Scientist: The target is Immunity protein 50 of a Streptomyces polymorphic toxin system.

Target sequence: MKYVEIDEGGAAVSIDPGPYLARLPELAGGLPPGARAFATDPRHYEFGGRRCVKDLRPLDMRRTAPADIEIRFGHNCFKHDEDLIVRYSGVSRFQTDILGSCDLTSLGEVILDEILPHPDGCTHELACRPGTLVVACTDLVAQWVPATDDDDRP

Starting binder: LDEEIQEGNVRVRYIGDRLRPRLIVSYDSDDPMDDEEAEAFFELLEKAFKEFKAMVEKLERERRQ

Modelled complex:
């Protein structure tokens, strides 16, 4: 990550989106519309909030068009009550680093993410525990949806 | 573990040791995937996940012995 600080060298993980948020007003002008809306949502990094990316769980991925990928992030029932669907359009880079298990759930819970301008689009980098995911795309659209797991529904 | 497969813009790498096996799958290009590139990428990704699952299960079985 370029601005978001994640320090795992000590006894506890240190997490700071502050440097990214300080740069975001400058970065937002270079972001495509969907990425801009998602990155600038004040709830995005609100750690105690229900629509914060921290602690989401990548569940699955599917192809919605040749260059389009959709990833579903499952809610953490102690914090979230909705799932997050991110749809990446025009994917030109995809990199995942998976430890131990054999699917996207092996990325682990999201620590934080970073969305940056990229030529003709953006990048989305997710640091998870213990895996990572990086996507370069023309744009992305994030949508909070009702959870598919009935455990969190009244 | 240190195996790598590369076909065009797709790279699959199996690394790590018996306690911490890792799978890295990457695609990188200057342009969005076209139909053929996307199909090849998802086919290789699915194959890699299946092979990695078998590898992890084998390593866990060996560790229990």
């Amino acid at each position: 990550m370029k601005y978001v600080e994640i320090d795992e060298g000590g006894a506890a993980v240190s997490i700071d989106p502050g440097p990214y948020l300080a740069r975001l007003p400058e970065l937002a002008g270079g972001l495509p519309p969907g990425a801009r809306a998602f990155a600038t949502d004040p709830r995005h990094y609100e750690f105690g909030g229900r629509r914060c990316v921290k602690d989401l769980r990548p569940l699955d991925m599917r192809r919605t068009a040749p260059a389009d990928i959709e990833i579903r992030f499952g809610h953490n029932c102690f914090k979230h009550d909705e799932d997050l669907i991110v749809r990446y359009s025009g994917v030109s880079r995809f990199q995942t680093d998976i430890l131990g298990s054999c699917d996207l759930t092996s990325l682990g819970e999201v620590i934080l993410d970073e969305i940056l301008p990229h030529p003709d689009g953006c990048t989305h980098e997710l640091a998870c525990r213990p895996g990572t995911l990086v996507v370069a795309c023309t744009d992305l659209v994030a949508q909070w949806v009702p959870a598919t797991d009935d455990d969190d529904r009244p | 573990l240190d195996e790598e497969i590369q076909e065009g813009n797709v790279r699959v790498r199996y690394i790590g040791d018996r306690l911490r096996p890792r799978l890295i799958v990457s695609y990188d290009s200057d342009d969005p995937m076209d139909d053929e590139e996307a199909e090849a990428f998802f086919e290789l990704l699915e194959k890699a996940f299946k092979e990695f699952k078998a590898m992890v299960e084998k390593l866990e079985r060996e560790r229990r012995q």

All structures and binding effects here are predictions, not measurements, and may be mistaken.

What do the binder mutations V25Q, D28W, F41L and F42W do?

Colleague: On the binder's third strand, Val25 pairs backbones with target Thr96 and Asp28 touches target Arg93. On its helix, Phe41 meets target Phe94, and Phe42 target Met61, Arg63 and Ile69. Predicted binding is sharply reduced. No reliable placement emerges, leaving the cause unclear, and the start remains the reference.

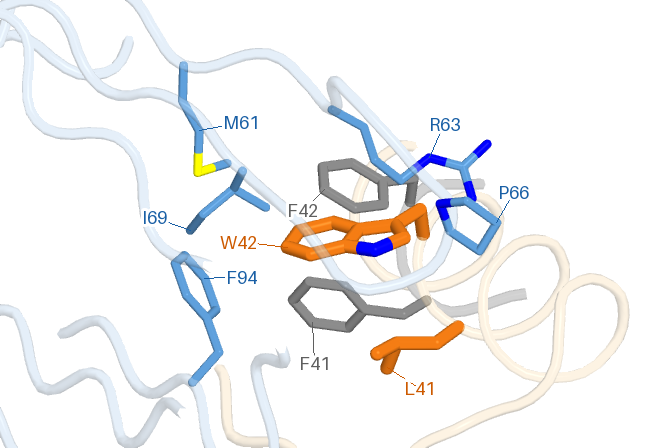
F42W and F41L near target Met61, Arg63 and Phe94, with old side chains gray, new ones orange and target residues blue. Dashes in these pictures mark polar contacts in a single prediction; the text follows the consensus of the predictions, so the two can differ.

Scientist: What about R20L, D28L, M33A and D35P?

Colleague: The originals respectively graze target Leu99 and contact its Arg93, Ala67 and Val91, and Pro66. This mutant ranks about the same. In the binder's loops, Leu20 settles against target Leu99 while Ala33 loses contact, so gains may offset losses.

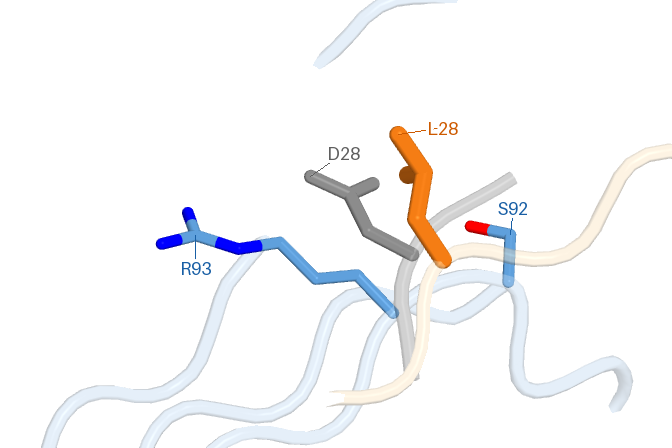
D28L beside target Ser92 and Arg93.

Scientist: And S29Y, P32T, M33F and D34W?

Colleague: This stretch, running from strand into loop, lies along target Ser92, Gly90, Val91 and Ala67, brushing Pro66. The mutant is far less likely to bind, by the model. Its position is uncertain; perhaps the turn cannot accommodate the added rings.

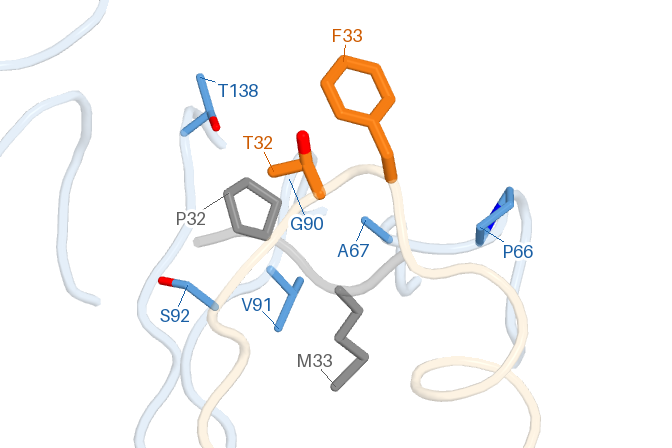
M33F and P32T, overlaid on the earlier design's pose, near target Ala67, Gly90 and Val91.

Scientist: How do Y27F, M33V, F42M and L45Y fare?

Colleague: Binder Tyr27 touches target Ser92 and Phe94, position 33 pairs with target Val91, and helix positions 42 and 45 share target Met61. Predicted binding is essentially unchanged. Binder Tyr45 adds target Thr96, while Met42 trades target Arg63 and Ile69 for Arg62, possibly an even exchange.

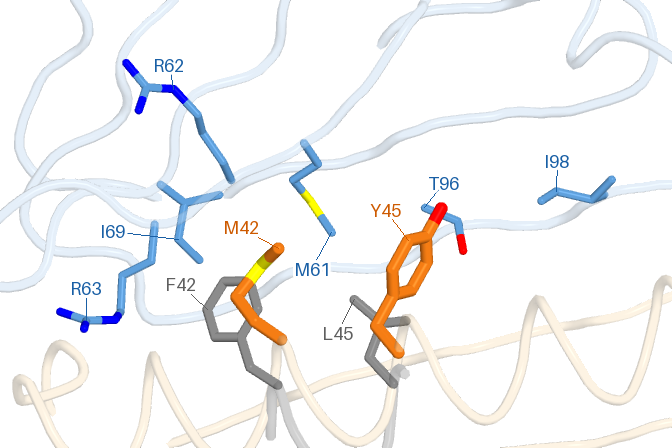
F42M and L45Y near target Met61, Arg62 and Thr96.

Scientist: What happens with V25A, F41Y, F49M and F52Y?

Colleague: The originals meet target Thr96, Phe94, Ile98 and Ser101, respectively. The mutant ranks lower. Without a dependable structure, disturbed hydrophobic packing is only a guess.

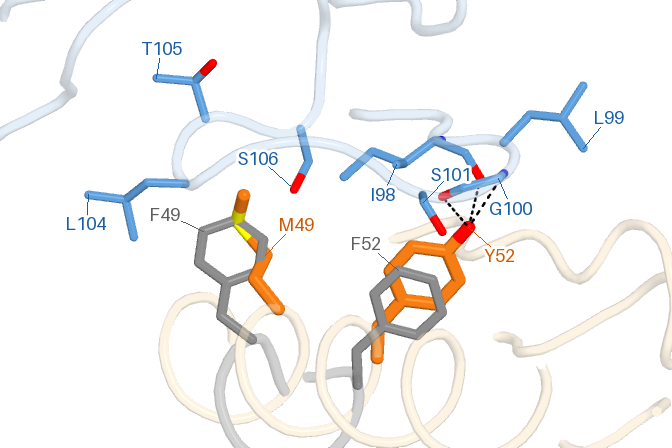
F52Y and F49M near target Ile98 and Ser101.

Scientist: And S26I, Y27F, F42W and L44M?

Colleague: Strand positions 26 and 27 touch target Gln95, Ser92 and Phe94; position 42 covers target Met61, Arg63 and Ile69; position 44 has no steady partner. Predicted binding is improved, making this the reference. Binder Trp42 keeps its predecessor's partners and adds target Arg62. Its broader ring may cover the patch better, and isoleucine favors strands, but neither effect is isolated.

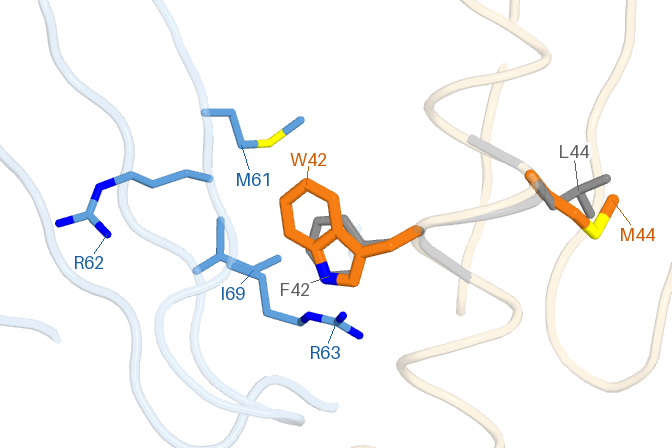
F42W and L44M with target Met61, Arg62, Arg63 and Ile69.

Scientist: What about R22T, P32V and A38G?

Colleague: Binder Arg22, on the strand, forms a salt bridge with target Asp97; the others touch target Gly90 and Pro66. These mutations are predicted to impair binding. The bridge disappears and binder Gly38 makes little contact, either of which could contribute.

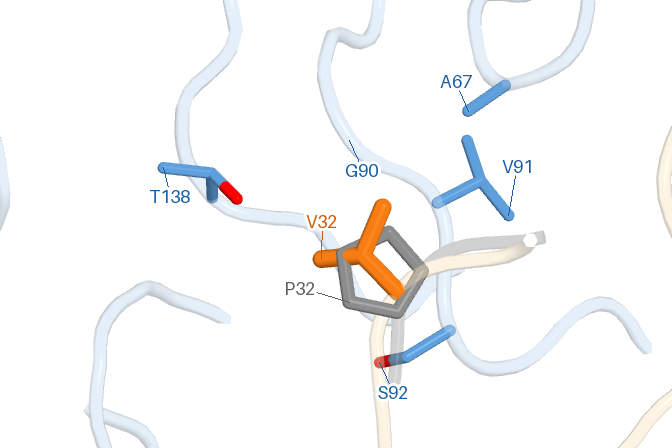
P32V near target Gly90 and Val91.

Scientist: And R20S, V25S, F41L and E60Q?

Colleague: Position 20 grazes target Leu99, 25 rests on target Thr96, 41 meets target Ile69 and Phe94, and 60 is unpartnered. The mutant ranks far lower. Binder Ser25 adds a hydrogen bond to target Thr96, but the helix loses contacts with target Ile69 and Met61. A polar bond apparently cannot make up for that packing.

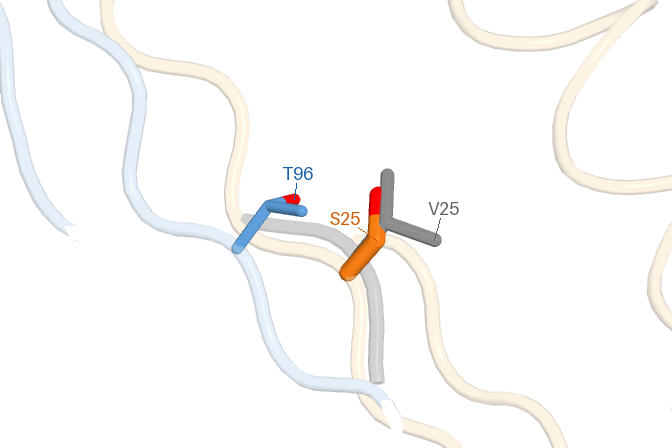
V25S beside target Thr96.

Scientist: What do F27Y, D28G, D35V and F49W do?

Colleague: The strand pair lines target Ser92 through Phe94; helix position 35 touches target Pro66, and 49 target Met61 and Ile98. Predicted binding is reduced. Binder Trp49 adds target Cys102, but Gly28 nearly loses target Arg93, and glycine's flexibility may loosen the strand.

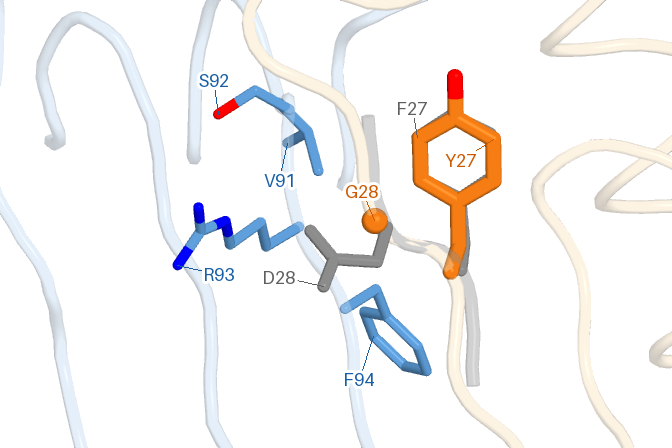
F27Y and D28G along target Ser92, Arg93 and Phe94.

Scientist: How about R13L, D35E and E39D?

Colleague: Binder Arg13, on the second strand, has no steady target contact. On the helix, Asp35 touches target Pro66 and Glu39 skims target Arg63. This mutant ranks higher and becomes the reference. Binder Asp39 now forms a salt bridge with that arginine. The shorter acid may position its charge better, though the other mutations could contribute.

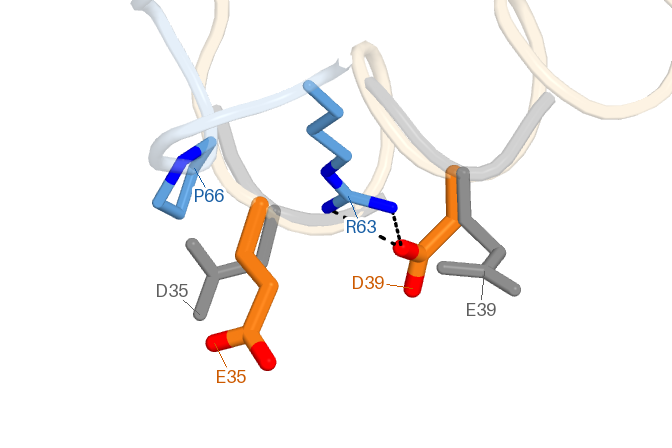
D35E and E39D near target Arg63 and Pro66.

Scientist: And D31E, D34A, F41H and L45G?

Colleague: The loop aspartates only brush the target, whereas binder Phe41 rests on target Phe94 and Leu45 on target Met61. By the model, this mutant is much less likely to bind. Both helix positions lose contact, and binder Trp42 loses target Arg62. Polar histidine and tiny glycine probably leave this hydrophobic surface poorly covered.

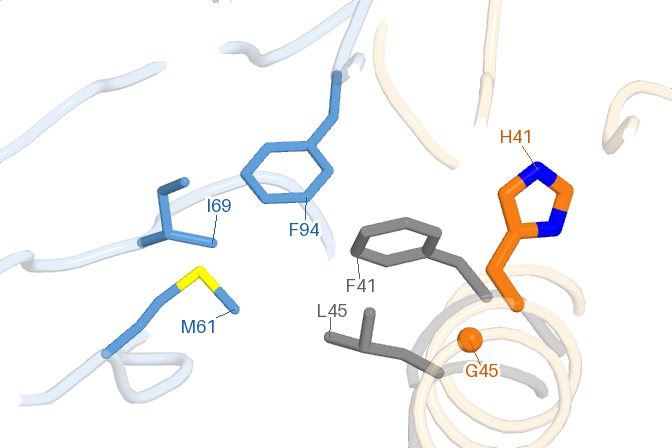
F41H and L45G near target Met61, Ile69 and Phe94.

Scientist: What about L1G, L19Y, D34T and E36A?

Colleague: Position 36 is helical and the rest lie in loops; only 34 even grazes the target, at Pro66. The set is predicted to improve binding and gives the new reference. Contacts stay the same and do not explain why.

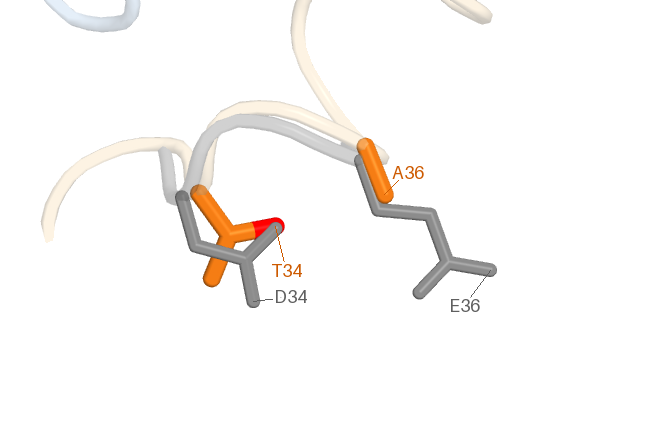
D34T and E36A, with no target residue near enough to draw.

Scientist: And I26E, F27Y, D39E and F49L?

Colleague: The strand pair touches target Gln95, Ser92 and Phe94, position 39 bridges to target Arg63, and 49 covers target Ile98. Predicted binding is reduced. Binder Glu26 gains a hydrogen bond to target Gln95, but the salt bridge goes and binder Leu49 scarcely reaches the target. Those losses plausibly dominate.

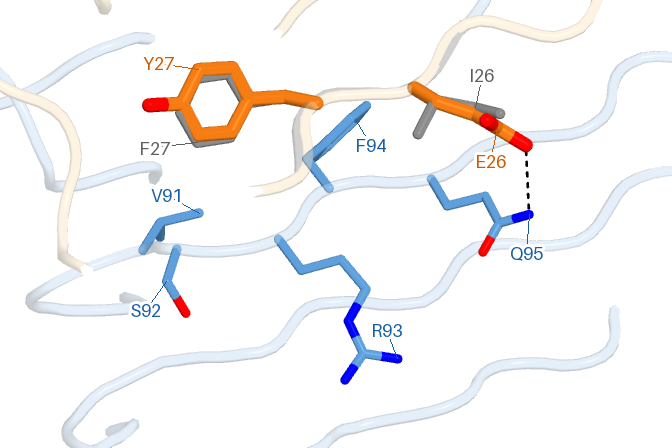
F27Y and I26E along target Ser92, Phe94 and Gln95.

Scientist: How do I26S, T34D, W42F and E60K fare?

Colleague: Position 26 touches target Gln95, 34 skims target Pro66, 42 spans target Met61 through Arg63 plus Ile69, and 60 is unpartnered. The mutant ranks lower. Binder Phe42 loses target Met61 and Arg62, suggesting the larger ring matters.

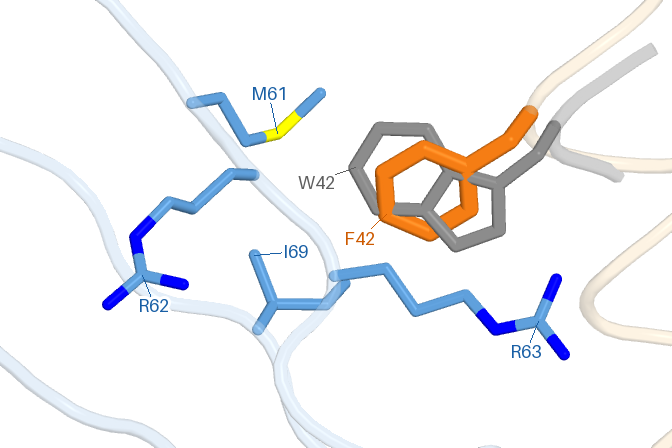
W42F beside target Met61, Arg62, Arg63 and Ile69.

Scientist: What about S29T, F49M, F52W and K53R?

Colleague: Binder Ser29 pairs with target Ser92, while the helix residues meet target Ile98, Ser101 and Cys102. These mutations are predicted to impair binding. Binder Thr29 adds a hydrogen bond, Asp28 gains a salt bridge to target Arg93, and Trp52 shifts to target Cys102. The contacts offer no clear explanation.

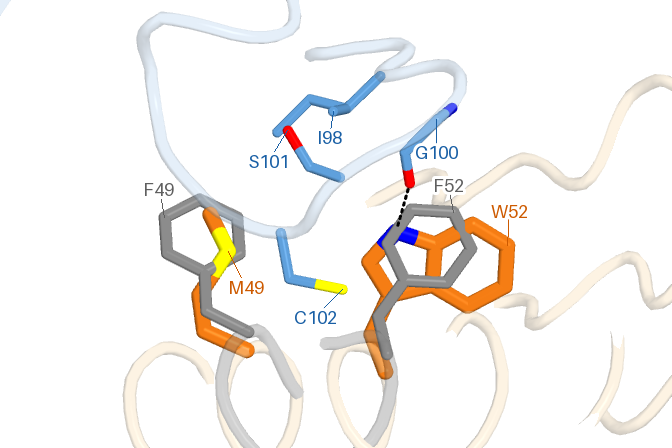
F52W and F49M near target Ile98, Ser101 and Cys102.

Scientist: And R20W, D28E, P32H and F52L?

Colleague: The originals graze target Leu99 and touch its Arg93, Gly90 and Ser101, respectively. This mutant is less likely to bind, by the model. Those contacts persist, and binder His32 adds a hydrogen bond to target Thr138. The cost may lie in losing proline's rigidity or the aromatic ring at 52.

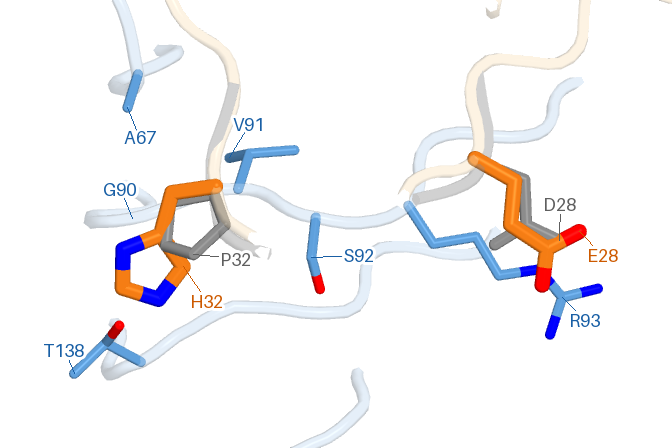
P32H and D28E near target Gly90, Arg93 and Thr138.

Scientist: Which design ranks highest overall?

Colleague: The one combining S26I, Y27F, F42W and L44M with R13L, D35E and E39D, then L1G, L19Y, D34T and E36A. It ranks far above the start, with a confidently predicted interface.

Final binder: GDEEIQEGNVRVLYIGDRYRPRLIVIFDSDDPMTEAEADAFWEMLEKAFKEFKAMVEKLERERRQ

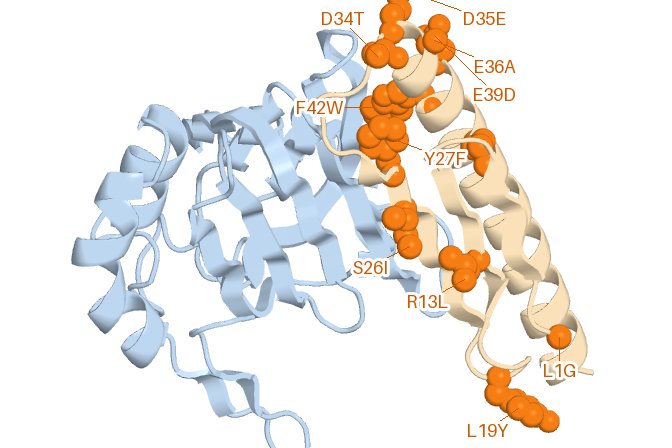
The whole final complex, target pale blue and binder pale orange, with side chains that differ from the start as orange spheres.

Scientist: What does this target want from a binder?

Colleague: The predictions favor a strand pairing its backbone with target Ser92 through Gly100, carrying Val25, Ile26 and Phe27, with binder Arg22 opposite target Asp97. On the binder's helix, they favor Trp42 over target Met61 through Arg63 and Ile69, the short acid Asp39 beside target Arg63, and phenylalanines at 41, 49 and 52 against target Phe94, Ile98 and Ser101.

Every mutant replacing one of those helix phenylalanines, or binder Val25 or Pro32, ranks lower, although grouped mutations leave individual blame uncertain. The predictions also argue against glycine at contact positions and against trading hydrophobic packing for extra hydrogen bonds.